# Side-chain replacements in a minibinder against a But2 domain protein

The target is the ubiquitin 3 binding protein But2 C-terminal domain-containing protein from leotiomyceta.

Target sequence: MKQLLELSVMLAMTGATVSAAAIPAQKITLTRTNRNCDGSLASTTELNEPFGFANLVKPASGKVVAAVVLQGATPGATYKVRLVQAPKPSPCYDNIPSDTFITDGSGNGNINFQEPVDPSATAVFVALNNLANPNDDYFTTNPKNFPLSPRA

Starting binder: QKFFEFFKDPKNYQNFMNMFMNVAKDFGGLDDEEDYEELYDFFKTFFGDEIPDEDVEKFFDQFMARLRQ

Predicted structure:
Amino acid sequence: MKQLLELSVMLAMTGATVSAAAIPAQKITLTRTNRNCDGSLASTTELNEPFGFANLVKPASGKVVAAVVLQGATPGATYKVRLVQAPKPSPCYDNIPSDTFITDGSGNGNINFQEPVDPSATAVFVALNNLANPNDDYFTTNPKNFPLSPRA
Amino acid sequence: QKFFEFFKDPKNYQNFMNMFMNVAKDFGGLDDEEDYEELYDFFKTFFGDEIPDEDVEKFFDQFMARLRQ
């Protein structure tokens, strides 16, 4: 039974093997934040109030997988959700696969994603934007809470 | 607790079971014990410490039974 695979061997091996290491699941808070394509903060009004979470994992299969739960957002709104493997060249949002969900009367909703790992990425975050108000009604997870290992 | 109240709504319960069914497709079909352990870890992390391990195991068993139909 494998408990945890967080510590990778740092020895320089011949270079075909490294990107397959699993990263255990992390439950990461959604906050009212907006982020640039490199994952840095763009602007915020509240940094600490939780609006749900994303459960992020990198299984041994070599994908990044997310289960996203939004809570207490705008009721009846359509949110566009992106799984962002940062950094990306700006502008990035049109080139990131996305999907949508509609929140219920309490502002709650959920969705899942998976993407092949981007070998140039150093972290992953989730971004949500209300399609009716994308520049003011947004949420992200902090990419510091799901770093990828860019080197072995 | 917010998480338990959320799950008492049958619509939310069904939505999450459907979400986990989709997530499981990315864990290699569960023919390998390592894939099984990775999926259980994802399940347990999703629920966090707010739900007793015994209840998480019950939810996971129900999920696995449904997945194998």

None of these binders has been made or tested, so all structures and binding effects are computed predictions.

## D26N

With D26N applied, predicted binding is maintained. Binder Asp26 forms a salt bridge with target Lys63. Asparagine substitutes a hydrogen bond and still lies against target Val65 and Gln114, which suggests that the charge is dispensable here. The starting binder remains the working design.

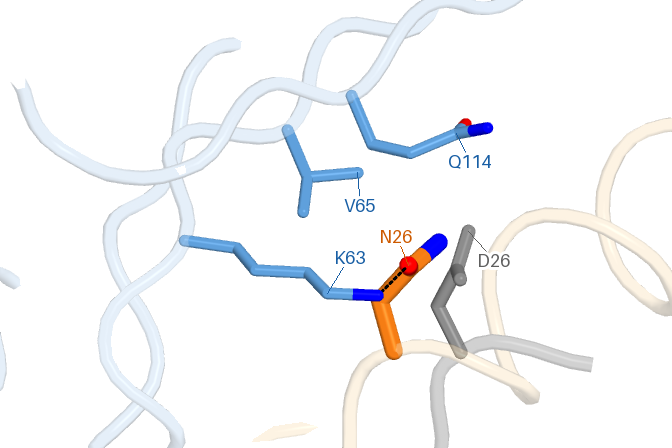
D26N beside target Lys63, Val65 and Gln114, with the old side chain gray, the new one orange and target residues blue. Dashes in these pictures mark polar contacts in a single prediction; the text goes by what most predictions agree on, which may be fewer bonds.

## D26E/D61N

The predicted binding call for D26E/D61N is no change. The longer glutamate preserves the salt bridge to target Lys63, while binder position 61 has no lasting target contact as either residue. Neither replacement is kept.

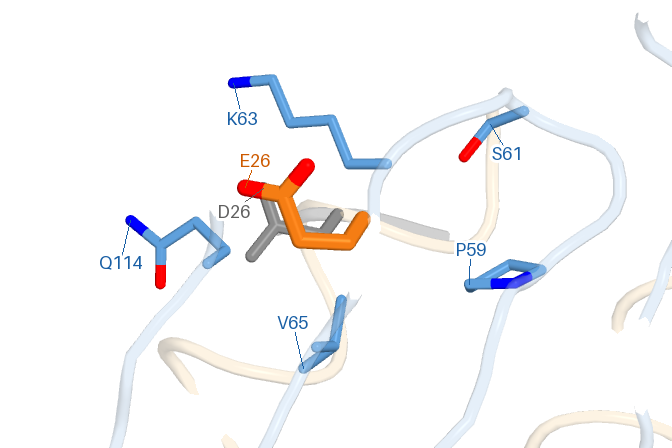
D26E near target Ser61, Lys63, Val65 and Gln114.

## F6M/T45N

Incorporating F6M/T45N is expected to boost affinity greatly. In the binder's first helix, Phe6 rests against target Asn108, whereas the flexible methionine also reaches Val69 and Gln71. In the third helix, Asn45 gives up threonine's contact with target Gln26 but hydrogen-bonds to Asn55.

Binder Gln1 and Phe3 gain contacts too, although Asp41 loses its hydrogen bond to the target's Ala25 backbone. Better seating of the first helix and the new bond at position 45 could both contribute, and their effects cannot be separated. This candidate becomes the working design.

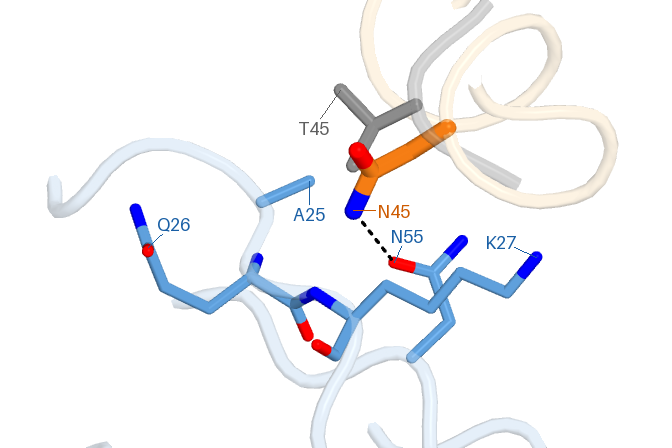
T45N among target Ala25, Gln26, Lys27 and Asn55.

## D26E

On its own, D26E is modelled as affinity-preserving. Either acid pairs with target Lys63 and sits against Val65 and Gln114, so the extra methylene seems to add little. The working design keeps Asp26.

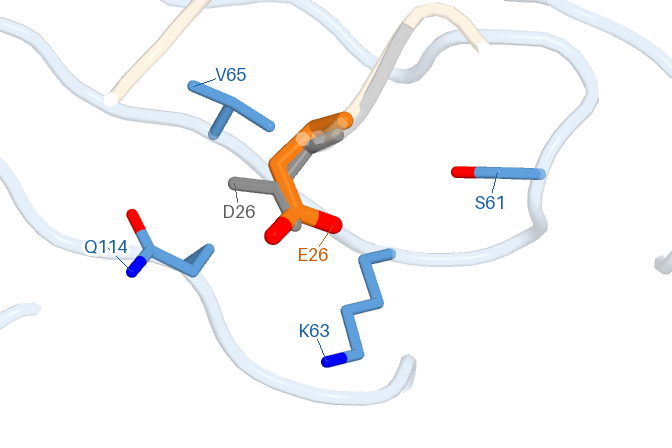
D26E with target Ser61, Lys63, Val65 and Gln114.

## V23I

As a result of V23I, computed affinity holds. Val23, in the binder's second helix, touches target Val65 and Asn112, and isoleucine extends to Ala67. Contacts near the binder's N-terminus are both gained and lost. The larger side chain fits without a clear benefit and is not adopted.

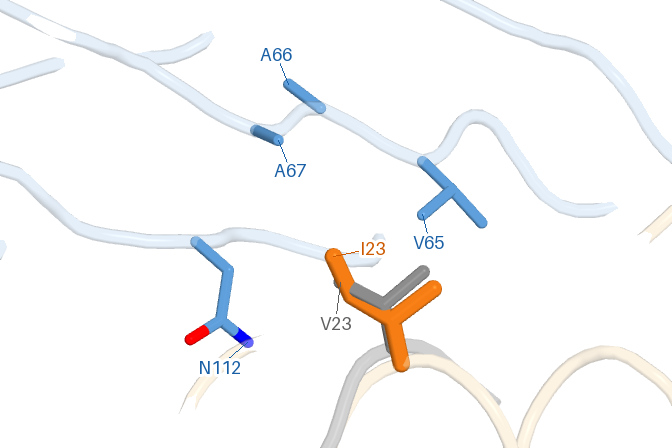
V23I beside target Val65, Ala67 and Asn112.

## F3V/D26E

The thing to know about F3V/D26E is that it sharply weakens the predicted interaction. Binder Phe3 spans target Phe53 and Val69, but valine reaches only Phe53. Position 26 also loses its salt bridge to target Lys63 and its backbone hydrogen bond with Ser61. Since D26E alone is tolerated, the missing ring is the likelier cause. The pair is dropped.

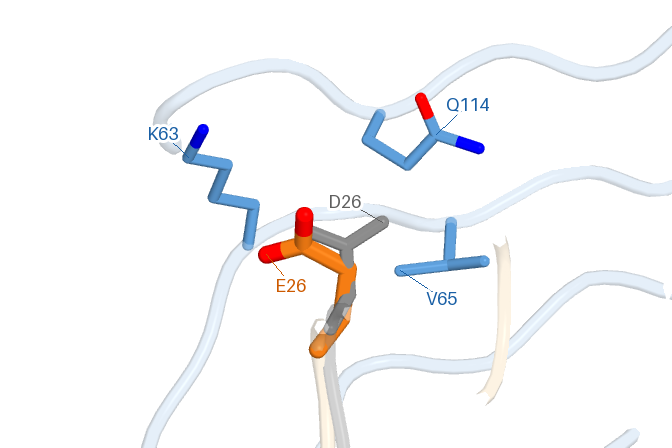
D26E next to target Lys63, Val65 and Gln114.

## F42H/E50M

With F42H/E50M applied, predicted binding is greatly reduced. Binder Phe42 covers target Ala25, Asn55, Val57 and Ala67, while Glu50, in a binder loop, forms a salt bridge with target Lys27. Histidine brings polarity to a largely nonpolar patch, and methionine cannot pair with a charge. Either could hurt, but the candidate cannot be placed reliably on the target, so its contacts are unknown. It is set aside.

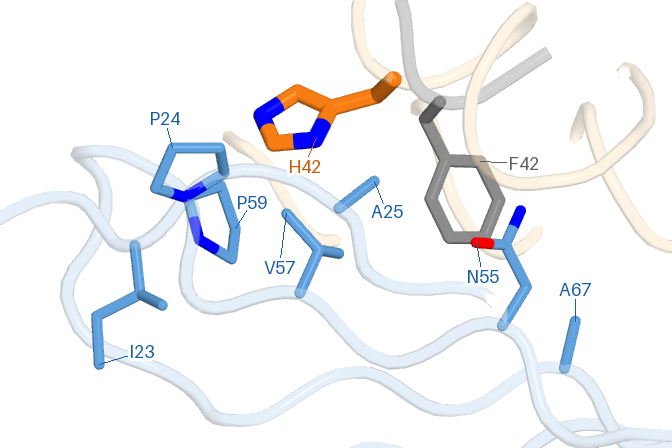
F42H overlaid on the working design's pose, near target Ala25, Asn55, Val57 and Ala67.

## F43L

The predicted binding call for F43L is a gain. Neither side chain makes a persistent target contact from this spot in the third helix. Elsewhere, binder Phe3 picks up target Gln71, and binder Gln1 loses a hydrogen bond to target Asn108. Leucine may alter how the helices settle together, but the contacts do not really explain the result. F43L joins the working design.

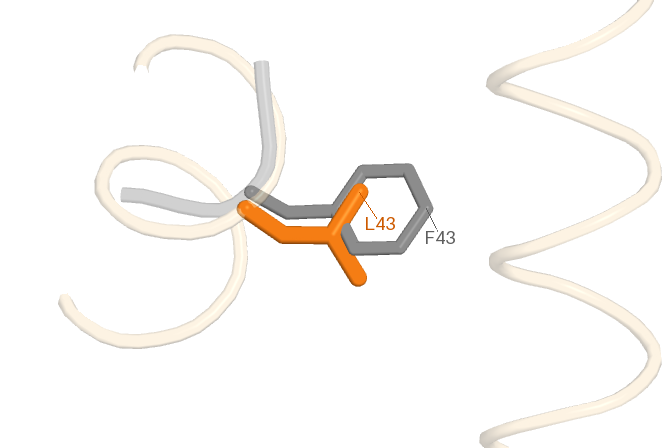
F43L, with no target residue close enough to draw.

## N45M/F47I

Incorporating N45M/F47I is expected to reduce affinity severely, and no dependable bound arrangement emerges. Binder Asn45 hydrogen-bonds to target Asn55 and the Ala25 backbone, which a methionine side chain cannot reproduce. Binder Phe47 only grazes target Lys27, but its ring may support the binder's fold. The blame cannot be divided, and neither replacement is kept.

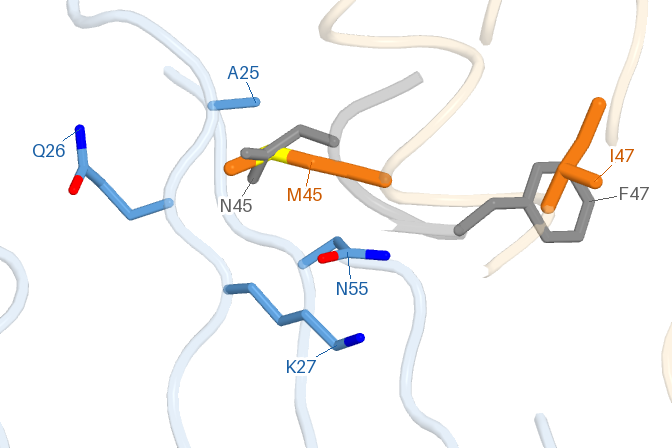
N45M/F47I with target Ala25, Gln26, Lys27 and Asn55.

## F3V

F3V alone is modelled as strongly affinity-lowering. In the working design, Phe3 lies across target Phe53, Val69 and Gln71, and valine retains only Phe53. Farther away, binder Val23 loses target Asn112, and binder Glu50 loses its salt bridge. Valine is hydrophobic too, so the ring's reach and broad face are probably what matter. Phe3 stays.

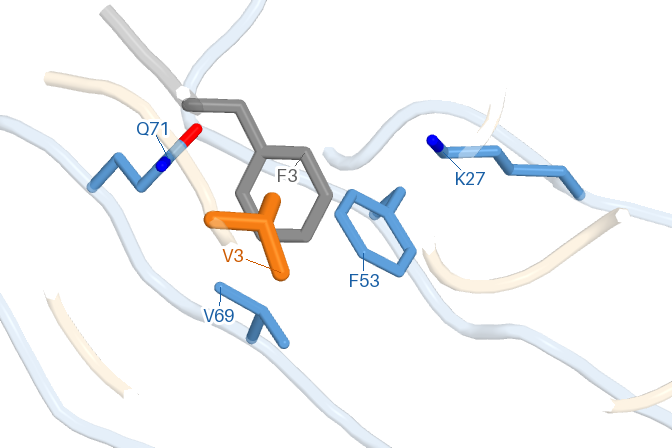
F3V facing target Lys27, Phe53, Val69 and Gln71.

## F42N

As a result of F42N, computed affinity decreases steeply. The candidate's position on the target is uncertain, but a small polar amide is presumably a poor substitute for a ring covering target Val57 and Ala67. This single replacement isolates the importance of binder Phe42, which is retained.

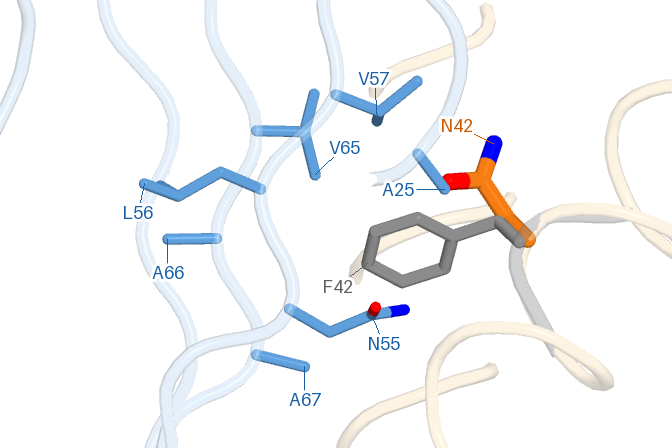
F42N superimposed on the working design's pose, beside target Ala25, Asn55, Val57 and Ala67.

## D26Y/F42I

The main point about D26Y/F42I is that it greatly weakens the predicted interaction, leaving no trustworthy bound structure. Tyrosine puts a bulky, uncharged ring where the acid meets target Lys63. Isoleucine keeps binder position 42 nonpolar but lacks a flat aromatic face. The other losses at 42 make it a suspect, though tyrosine may contribute. Both are discarded.

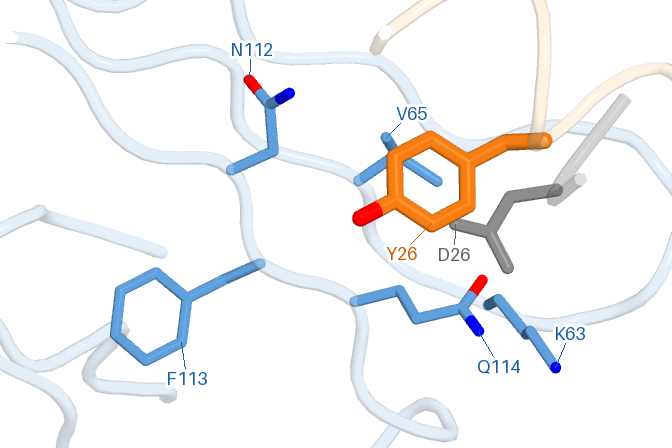
D26Y near target Lys63, Val65, Asn112 and Gln114.

## F16L/G28Q

With F16L/G28Q applied, binding is expected to fall substantially. Binder Phe16 leans on target Asn110, a contact leucine does not sustain. In the binder's loop, Gln28 settles against target Ser61, which glycine only brushes.

The first helix also loses ground: Phe3 leaves target Val69 and Gln71, and Met6 leaves target Asn108. Phe16 may help position that helix, or the loop may need glycine's flexibility. The working design is unchanged.

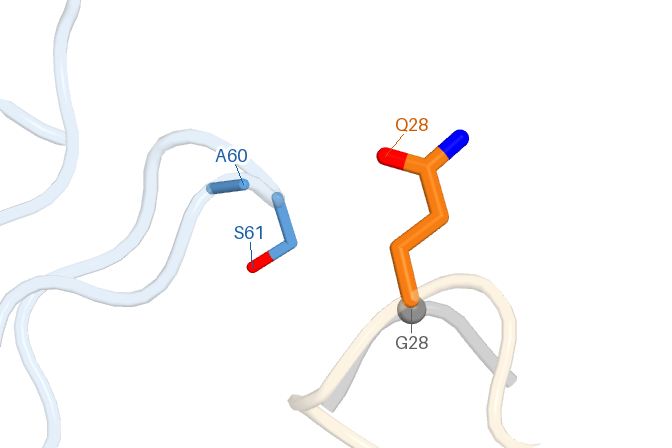
G28Q alongside target Ala60 and Ser61.

## V23I/D26E

The predicted binding call for V23I/D26E is a gain. Binder Ile23 keeps valine's contacts with target Val65 and Asn112. Glu26 preserves the salt bridge and now also lies against target Lys63, while binder Asn22 gains a hydrogen bond to target Asn112.

Each replacement is neutral alone in the earlier design lacking F43L. The benefit may therefore depend on their pairing, on Leu43, or on both. This candidate becomes the working design.

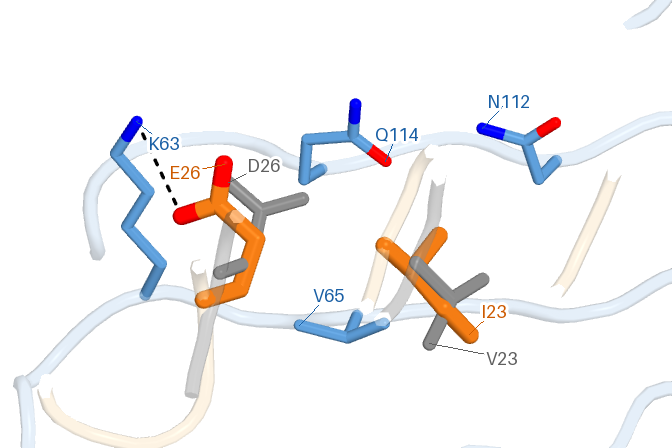
V23I/D26E against target Lys63, Val65, Asn112 and Gln114.

## F3V/N15S

Incorporating F3V/N15S is predicted to reduce affinity. Binder Val3 again fails to reach target Val69 and Gln71. Binder Ser15 hydrogen-bonds to target Asn110, which Asn15 scarcely meets, and binder Phe16 and Met19 gain contacts. These additions apparently cannot make up for the ring, and the candidate is dropped.

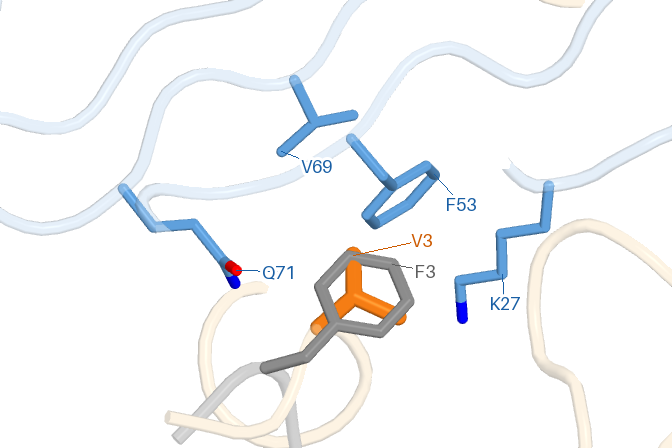
F3V near target Lys27, Phe53, Val69 and Gln71.

## F3V/E37K

F3V/E37K is modelled as affinity-lowering. Valine once more keeps only target Phe53, and binder position 37 forms no stable contact with either charge. The second helix gains some packing, but its Asn22 loses the hydrogen bond to target Asn112. Removing Phe3 is the simplest explanation, and neither replacement is kept.

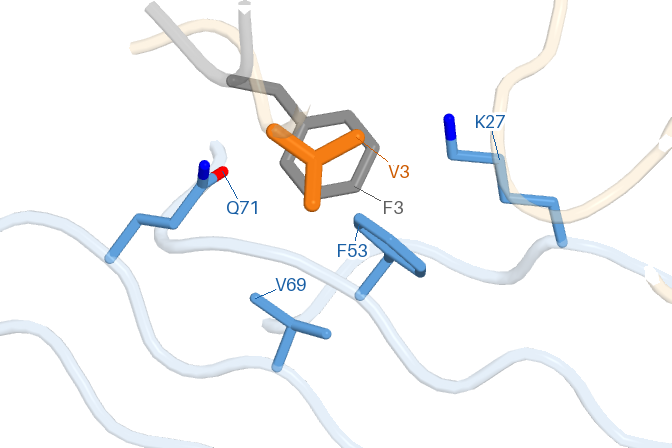
F3V with target Lys27, Phe53, Val69 and Gln71 around it.

## F6M/V23I/D26E/F43L/T45N together

The best design overall carries these five replacements. It is predicted to bind far better than the starting binder, and its interface is modelled with confidence.

Final sequence: QKFFEMFKDPKNYQNFMNMFMNIAKEFGGLDDEEDYEELYDFLKNFFGDEIPDEDVEKFFDQFMARLRQ

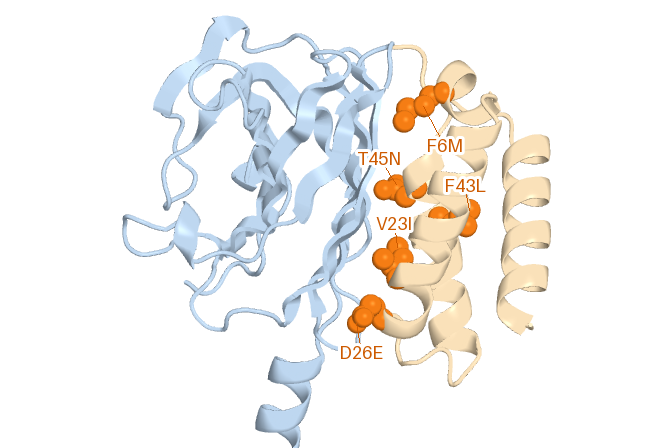
The final complex, with the target pale blue, the binder pale orange and side chains that differ from the start as orange spheres.

## What this target wants from a binder

The predictions favor broad hydrophobic coverage of the target's strands. The clearest cases are binder Phe3 over target Phe53, Val69 and Gln71, and binder Phe42 over target Asn55, Val57 and Ala67. Binder Met19, Phe27 and Phe46 extend that surface, though they are never varied. A flexible Met6 and a hydrogen-bonding Asn45 are favored as a pair.

Near target Val65 and Lys63, the models tolerate valine or isoleucine at binder position 23 and an acid or asparagine at 26. They prefer Ile23 with Glu26 in a design carrying Leu43, which itself helps without steady target contact.

The predictions argue against shrinking Phe3 to valine or replacing Phe42, especially with a small polar residue. They also disfavor N45M/F47I and F16L/G28Q, although the responsible replacement in each pair is unresolved.